# Stepwise changes to a minibinder against a Rho-binding antiterminator

Target, the Rho-binding antiterminator from Cytophagales: MLTPFETKIHECLISKRYSKITYFNEYQEFHSVDALIKSIGNHEDSDTIILSTGDEIRLEKVISINGQYAENYKHIEDFTCDC

Starting design, a 94-residue minibinder: HNATFLVVDEDSGKILRFTADIKVDKNGNLHVEGLLFDANDPTDPYMKGHFIFDKNGNLIERKYKSPSSRKHLVKKLVKKILKRLRKIIKKLLQ

The predicted pose of the binder on its target:
């Protein structure tokens, strides 16, 4: 059974719609891109997503897809606004 | 473009890191979207922010979210972050 986040990735693969993807690169710098998820890859026994930009991003480095947060960052959903 | 810098809370000595993506929209406004987190633990964010500067470098939107237990600290640190961001933004606009 897929986790909710894995389900989201699968939906993005099937829908072929651009998604807002936020992630940390290998230098822990925040990036936000609008891209297609083209495929699921694997690098050194870690799952990755391959984006239409050509980037391959380890799933553990993905923060959110269309506002749905990965498990390690799920607590951000509980933040409250201080607008 | 990315803006990344350390933010120190002098009262506790805690070292935080702000990192953000900067994008230009159709009207020339700069959108800064980023996270403030513990420099030693990127999975422990203190704040998620979205700041917008106009093409003259003036702040026109300040939206951020934080956990309730950290709101006073974050409010103080956001002032520091915005001062640093304005300098970075003005340099980019030269």
């Amino acid at each position: 059974m897929l986790t909710p986040f894995e389900t989201k990735i699968h939906e993005c693969l099937i829908s072929k719609r651009y998604s807002k993807i936020t992630y940390f690169n290998e230098y822990q710098e925040f990036h936000s891109v609008d891209a297609l998820i083209k495929s699921i890859g694997n690098h050194e026994d870690s799952d990755t997503i391959i984006l239409s930009t050509g980037d391959e991003i380890r799933l553990e480095k993905v923060i959110s897809i269309n506002g749905q947060y990965a498990e390690n960052y799920k607590h951000i959903e509980d933040f409250t606004c201080d607008c | 473009h990315n803006a990344t810098f350390l933010v120190v809370d002098e009262d506790s000595g805690k070292i935080l890191r702000f990192t953000a993506d900067i994008k230009v929209d159709k009207n020339g406004n700069l959108h800064v979207e980023g996270l403030l987190f513990d420099a030693n633990d990127p999975t422990d964010p203190y704040m998620k922010g979205h700041f917008i500067f106009d093409k003259n470098g003036n702040l026109i939107e300040r939206k951020y979210k934080s956990p309730s237990s950290r709101k006073h600290l974050v409010k103080k640190l956001v002032k520091k972050i915005l001062k640093r961001l304005r300098k970075i933004i003005k340099k980019l606009l030269q």

The site on the target has two parts. A sheet surface presents the aromatic rings of Phe24 and Phe30, the charge of Lys20, and backbone groups available for hydrogen bonding. A C-terminal stretch presents Tyr73, His75, Ile76 and Phe79, followed by Thr80, Cys81 and the acidic Asp82. The starting binder meets the sheet mainly with strands 2 and 3, and the C-terminal stretch with strand 5, nearby loops and Lys71 of its helix.

All structures and binding effects described here, however plausible, are computed and not measured. Each step alters the incumbent, meaning the best design so far.

## 1. R84E

Next to the starting design, the R84E variant is predicted to bind the target better. The change reverses a charge on the binder's helix, but neither arginine nor glutamate makes a lasting contact with the target, so the contacts do not explain the gain. R84E is carried forward.

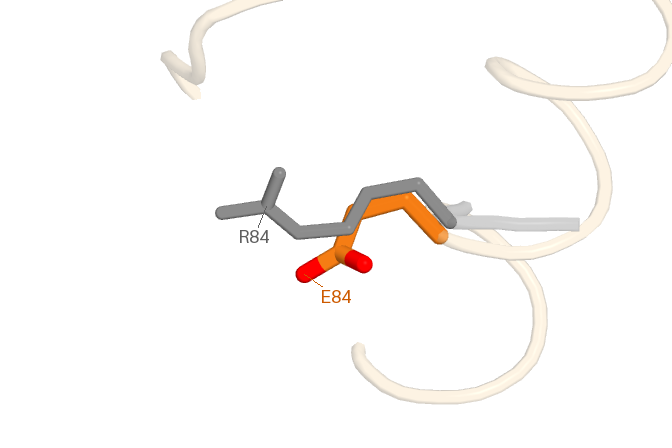
R84E, with the old side chain in gray and the new one in orange; target residues, blue in other close-ups, are too distant to be drawn. Only one of the repeated predictions is pictured each time, with dashes for its possible hydrogen bonds; the description keeps to bonds found in a majority of the models.

## 2. N2F/F37Q/K65E

If N2F/F37Q/K65E is tested, it is expected to come out far behind the incumbent. In binder strand 1, Phe2 rests against target Glu29 and Phe30 but lacks the hydrogen bond from Asn2 to the latter's backbone. In strand 3, Phe37 lies against target Phe24 and Gln28, whereas Gln37 only grazes Phe24. In strand 5, Glu65 gives up the contact of Lys65 with target Phe79 and brings a negative charge near the acidic C-terminal stretch. Poorer coverage of target Phe24 and Phe79 is a plausible cause, although the changes are not separated. None is kept.

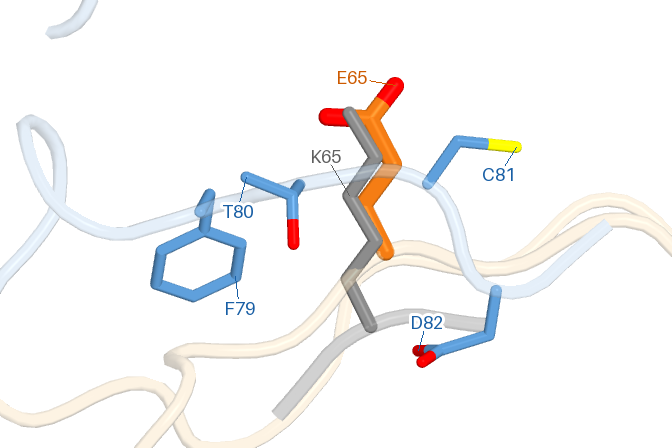
K65E beside target Phe79, Thr80, Cys81 and Asp82.

## 3. A39L/S66I

With A39L/S66I, the complex is predicted to form less readily than the incumbent's. Both positions lie in binder loops. Leu39 loses the backbone hydrogen bond that Ala39 makes to target Gln28. Ile66 keeps the backbone pairing with target Thr80 but not the serine's hydrogen bonds to target Asp82, and binder Lys71 stops bonding to Thr80. A nonpolar side chain may suit this polar spot poorly, but either change could be responsible. The incumbent stands.

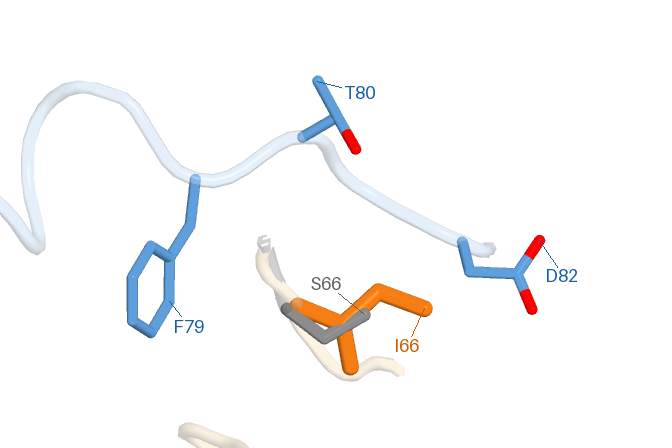
S66I beside target Phe79, Thr80 and Asp82.

## 4. T19S/Y64K/S66R

By the model's reckoning, the T19S/Y64K/S66R variant is a weaker binder than the incumbent. In binder strand 2, Ser19 preserves the threonine's contacts with target Phe30. Binder Tyr64 and Ser66 pair with the backbone of target Asp82 and Thr80, respectively, but Lys64 and Arg66 find no stable partner, and the binder shifts on the target. The loss probably reflects this release of the target's tail. The variant is set aside.

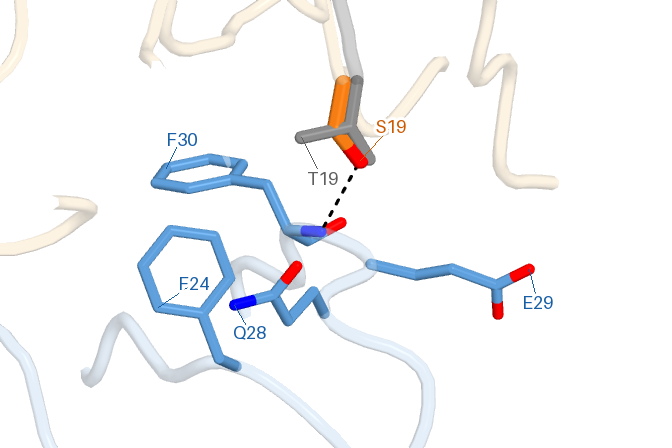
T19S beside target Phe24, Gln28, Glu29 and Phe30.

## 5. T19S/A39K

In a word, the prediction for T19S/A39K relative to the incumbent is better. Binder Ser19 sheds a methyl group yet still touches target Phe30 and bonds to its backbone. Binder Lys39 makes the same backbone hydrogen bond to target Gln28 as the alanine. These unchanged contacts do not account for the gain, and neither change can be credited alone. Both are carried forward.

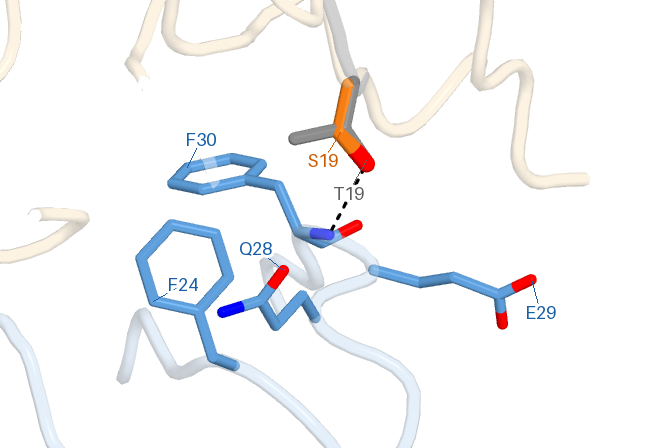
T19S with target Phe24, Gln28, Glu29 and Phe30 nearby.

## 6. F37Q

Following F37Q, the modelled complex shows impaired binding compared with the incumbent. Binder Gln37 still meets target Phe24 but no longer reaches target Gln28, and contacts from strand 2 to target Ser32 thin out. A polar amide is probably a poorer partner for the Phe24 ring than another ring is. This isolates one change from step 2 and suggests that it contributes to that larger loss. Phe37 stays.

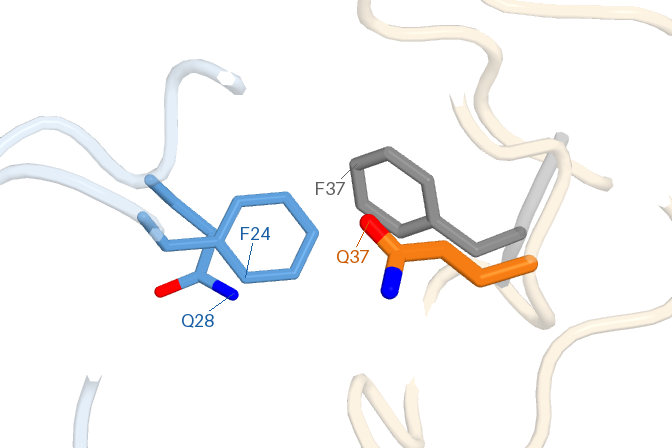
F37Q beside target Phe24 and Gln28.

## 7. Y64M

Next to the incumbent, the Y64M variant is predicted to bind about equally well. In binder strand 5, Tyr64 leans on target Asp82 and pairs with its backbone, while Met64 only brushes target Thr80, Cys81 and Asp82. Binder Lys71 gains a hydrogen bond to the backbone of target Cys81, which may compensate. The tyrosine ring appears dispensable, but the incumbent is retained.

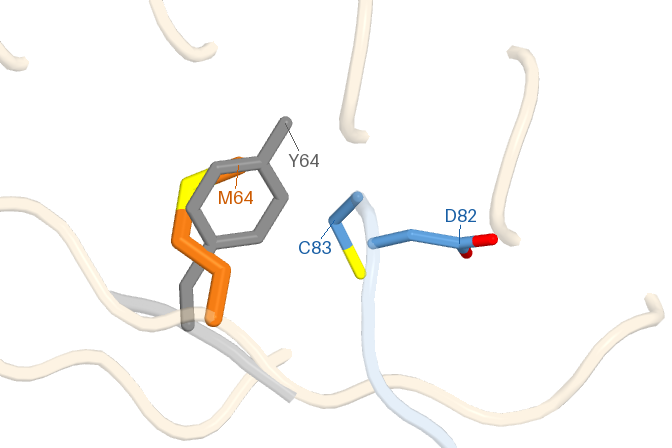
Y64M beside target Asp82 and Cys83.

## 8. K65R

If K65R is tested, it is expected to come out roughly level with the incumbent. Binder Arg65 lies along target Phe79 and Thr80, as the lysine does, and adds a hydrogen bond to the Phe79 backbone without evident benefit. Either long, positively charged side chain seems to serve. Lys65 remains.

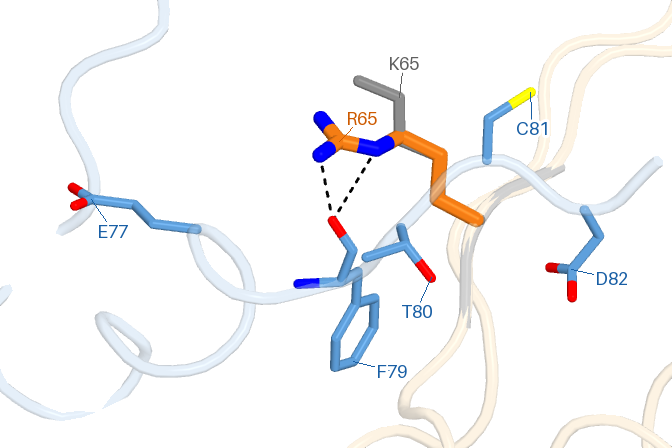
K65R beside target Glu77, Phe79, Thr80, Cys81 and Asp82.

## 9. P42A/D44Y

If the binder undergoes P42A/D44Y, its complex is predicted to form less readily than the incumbent's. In the loop after strand 3, Ala42 keeps the proline's contact with target Phe24, and Tyr44 touches target His75 without the aspartate's hydrogen bond. Binder Arg17, Phe37 and Lys39 all lose contacts with target Gln28. Removing a rigid proline or adding a bulky ring may reshape the loop, though the contacts do not settle the cause. Neither change is kept.

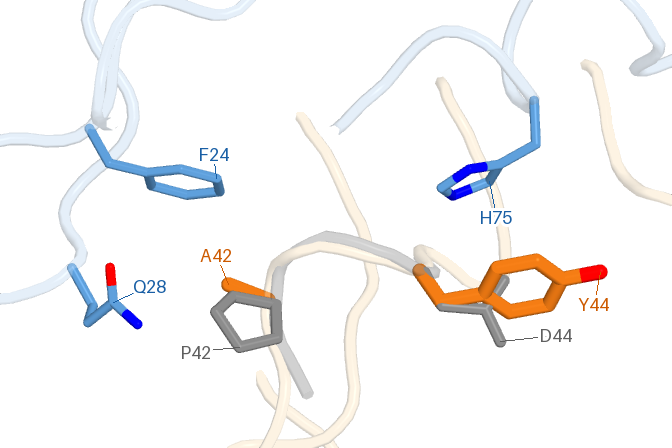
P42A/D44Y beside target Phe24, Gln28 and His75.

## 10. R17K/E33L/L35V

As modelled, the R17K/E33L/L35V variant is a far weaker binder than the incumbent. It cannot be placed reliably on the target, so only the old contacts are informative. In binder strand 2, Arg17 hydrogen-bonds to target Gln28. In strand 3, Glu33 forms a salt bridge with target Lys20, bonds to Ser32 and touches Phe30, while binder Leu35 spans target Phe24 and Phe30.

Leucine cannot reproduce the glutamate's polar interactions, and valine may be too short to reach both rings. Either could undermine the interface, and a contribution from R17K is not excluded. The incumbent stands.

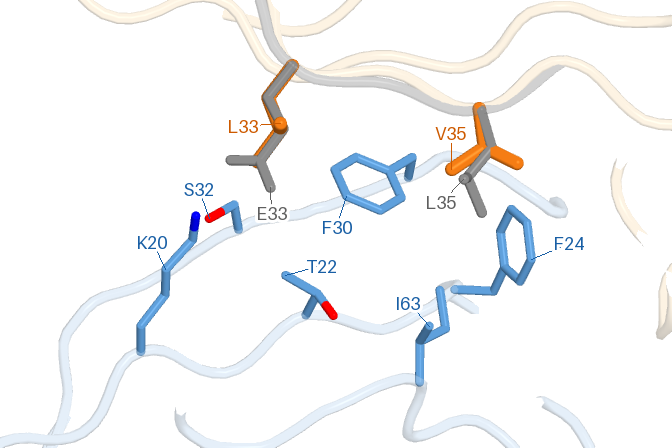
E33L/L35V laid onto the earlier design's pose, with target Lys20, Thr22, Phe24, Phe30, Ser32 and Ile63.

## 11. S66K

Summed up in a word, the computed effect of S66K on the incumbent is neutral. Binder Lys66 keeps the backbone pairing with target Thr80, bonds to the backbone of target Thr80 and Cys81, and replaces the serine's hydrogen bonds to target Asp82 with a salt bridge. Meanwhile, binder Lys71 loses contacts with Thr80 and Asp82. One lysine apparently takes over the other's role, leaving no net gain. Ser66 stays.

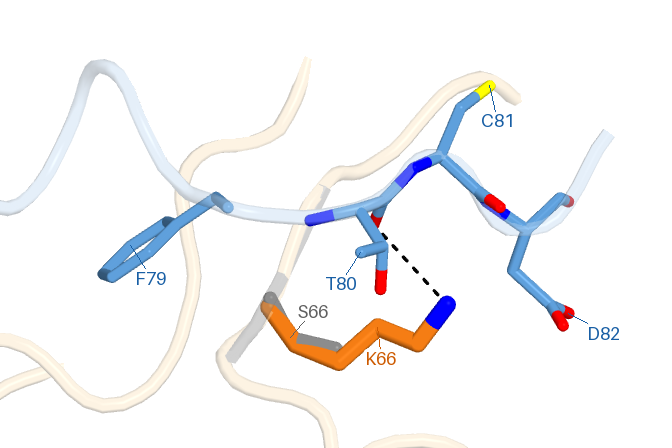
S66K beside target Phe79, Thr80, Cys81 and Asp82.

## 12. K39Y/P42Y/P67T

Following K39Y/P42Y/P67T, predicted binding is severely impaired relative to the incumbent. Binder Tyr39 loses the backbone hydrogen bond to target Gln28. Binder Tyr42 still meets target Phe24 and now also Gln28, which loses contacts with binder Arg17 and Phe37. Binder Thr67 touches target Phe79 as the proline does. These differences seem modest for so large a loss, which may instead reflect crowding by the tyrosines or looser loops without the prolines. All three changes are dropped.

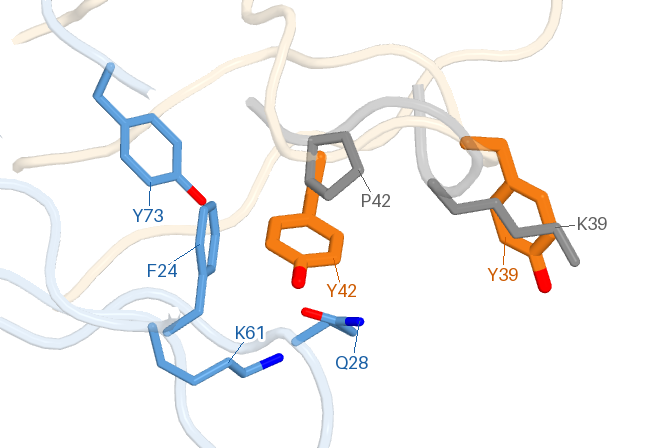
K39Y/P42Y beside target Phe24, Gln28, Lys61 and Tyr73.

## 13. A20G/P45I/Y64M

Compared with the incumbent, the A20G/P45I/Y64M variant is predicted to bind better. In the binder loop, Pro45 contacts target Ile76 and Phe79, and Ile45 extends this to target Tyr73. Gly20 in strand 2 skims target Phe30 as the alanine does, and binder Met64 here retains the tyrosine's contacts with target Asp82. Binder Asp44 loses its hydrogen bond to target His75.

Fuller hydrophobic packing by Ile45 is a reasonable explanation, since Y64M alone is neutral in step 7, but A20G or the combination may also matter. All three changes are carried forward.

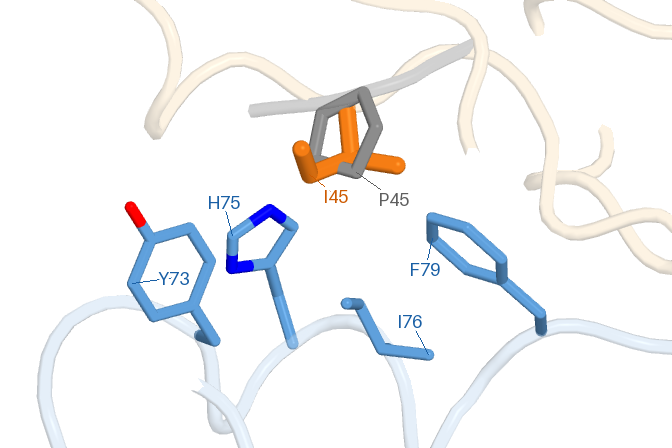
P45I beside target Tyr73, His75, Ile76 and Phe79.

## 14. N2S

If tested, N2S is expected to finish about level with the incumbent. In binder strand 1, the shorter Ser2 has only a glancing contact with target Glu29 and lacks the asparagine's hydrogen bond to the backbone of target Phe30. That bond seems to contribute little, so its absence is unlikely to explain step 2. Asn2 remains.

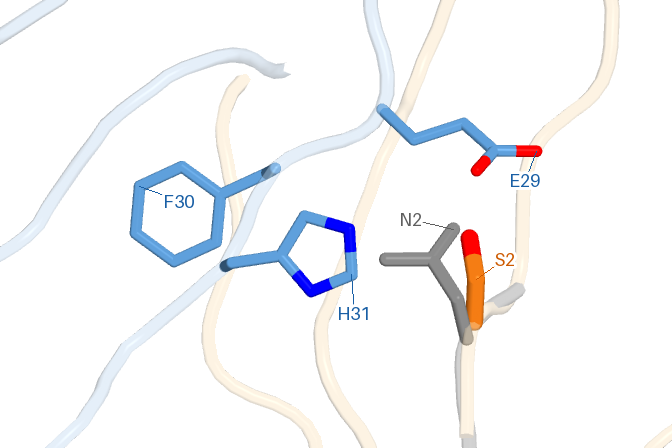
N2S beside target Glu29, Phe30 and His31.

## 15. K39N/K48F

With K39N/K48F, the complex is predicted to form about as readily as the incumbent's. Binder Asn39 loses the backbone hydrogen bond to target Gln28, and binder Arg17 and Phe37 also let go of that residue. In strand 4, Phe48 trades the lysine's hydrogen bond to target Tyr69 for faint contact with target Phe30, Tyr69 and Phe79. Unless the new contacts compensate, those lost at Gln28 are expendable, which cautions against blaming them for steps 9 and 12. The incumbent is retained.

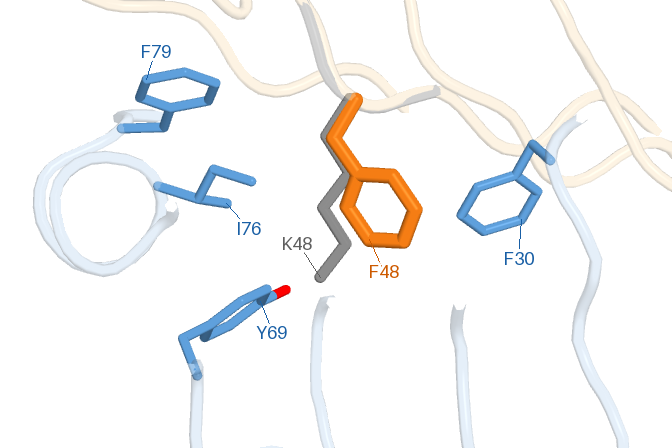
K48F beside target Phe30, Tyr69, Ile76 and Phe79.

## 16. S19N/T43L/I45K

By the model's reckoning, the S19N/T43L/I45K variant is a much weaker binder than the incumbent. Binder Asn19 bonds to the backbone of target Gln28 and Phe30 but no longer nestles against Phe30. Binder Leu43 loses the threonine's contacts with target Asn72 and Tyr73 and its backbone hydrogen bond to target His75. Binder Lys45 meets target Tyr73, His75 and Phe79 but leaves Ile76, and binder Phe37 comes away from target Phe24 and Gln28. A charge in the hydrophobic patch and a poorly anchored loop are plausible causes that cannot be told apart here. None of the changes is kept.

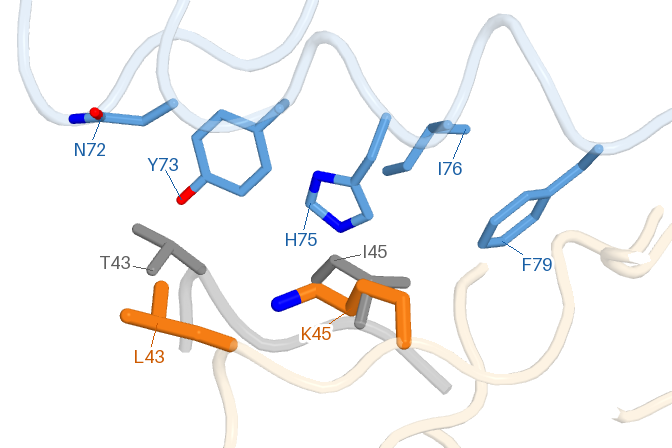
T43L/I45K beside target Asn72, Tyr73, His75, Ile76 and Phe79.

## The resulting design

The best design overall comes from step 13. It carries T19S/A20G/A39K/P45I/Y64M/R84E and is predicted to bind far better than the starting design, with a confidently modelled interface.

Final sequence: HNATFLVVDEDSGKILRFSGDIKVDKNGNLHVEGLLFDKNDPTDIYMKGHFIFDKNGNLIERKMKSPSSRKHLVKKLVKKILKELRKIIKKLLQ

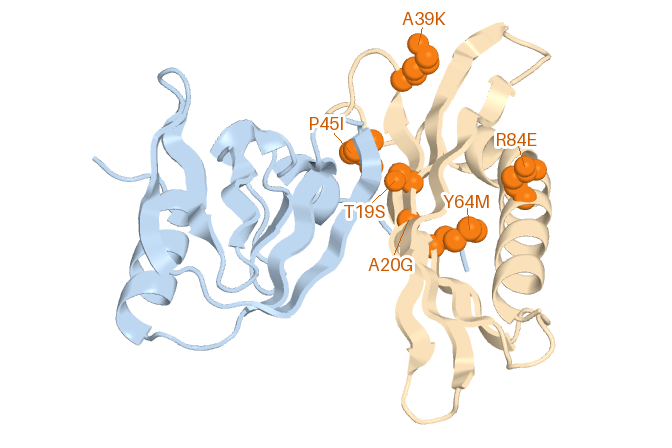
The whole final complex, with the target in pale blue, the binder in pale orange, and side chains that differ from the start as orange spheres.

## What the target asks of a binder

At the target's sheet, the predictions favor hydrophobic cover for Phe24 and Phe30, bordered by polar contacts. Binder Phe37 has the most direct support, since glutamine alone lowers predicted binding. Binder Leu35 across both rings and Glu33 opposite target Lys20 also appear important, although they are changed only as part of a group. Serine or threonine at binder position 19 supplies a hydrogen bond to the backbone of target Phe30.

At the target's C-terminal stretch, the favored design places a hydrophobic Ile45 against target Tyr73, Ile76 and Phe79, with binder Thr43 alongside. Binder positions 64 and 66 pair with the tail through their backbone and allow some latitude: tyrosine or methionine at 64, and serine or lysine, both able to engage target Asp82, at 66. Position 65 accepts either lysine or arginine.

The predictions disfavor glutamine at binder position 37. On the weaker evidence of combined changes, they also disfavor leucine at 33 with valine at 35, leucine at 43 with lysine at 45, glutamate at 65, isoleucine at 66, lysine at 64 with arginine at 66, and replacement of Pro42 or Pro67. Added polar contacts do not necessarily raise predicted affinity, and a change away from the interface, such as R84E, can raise it without any.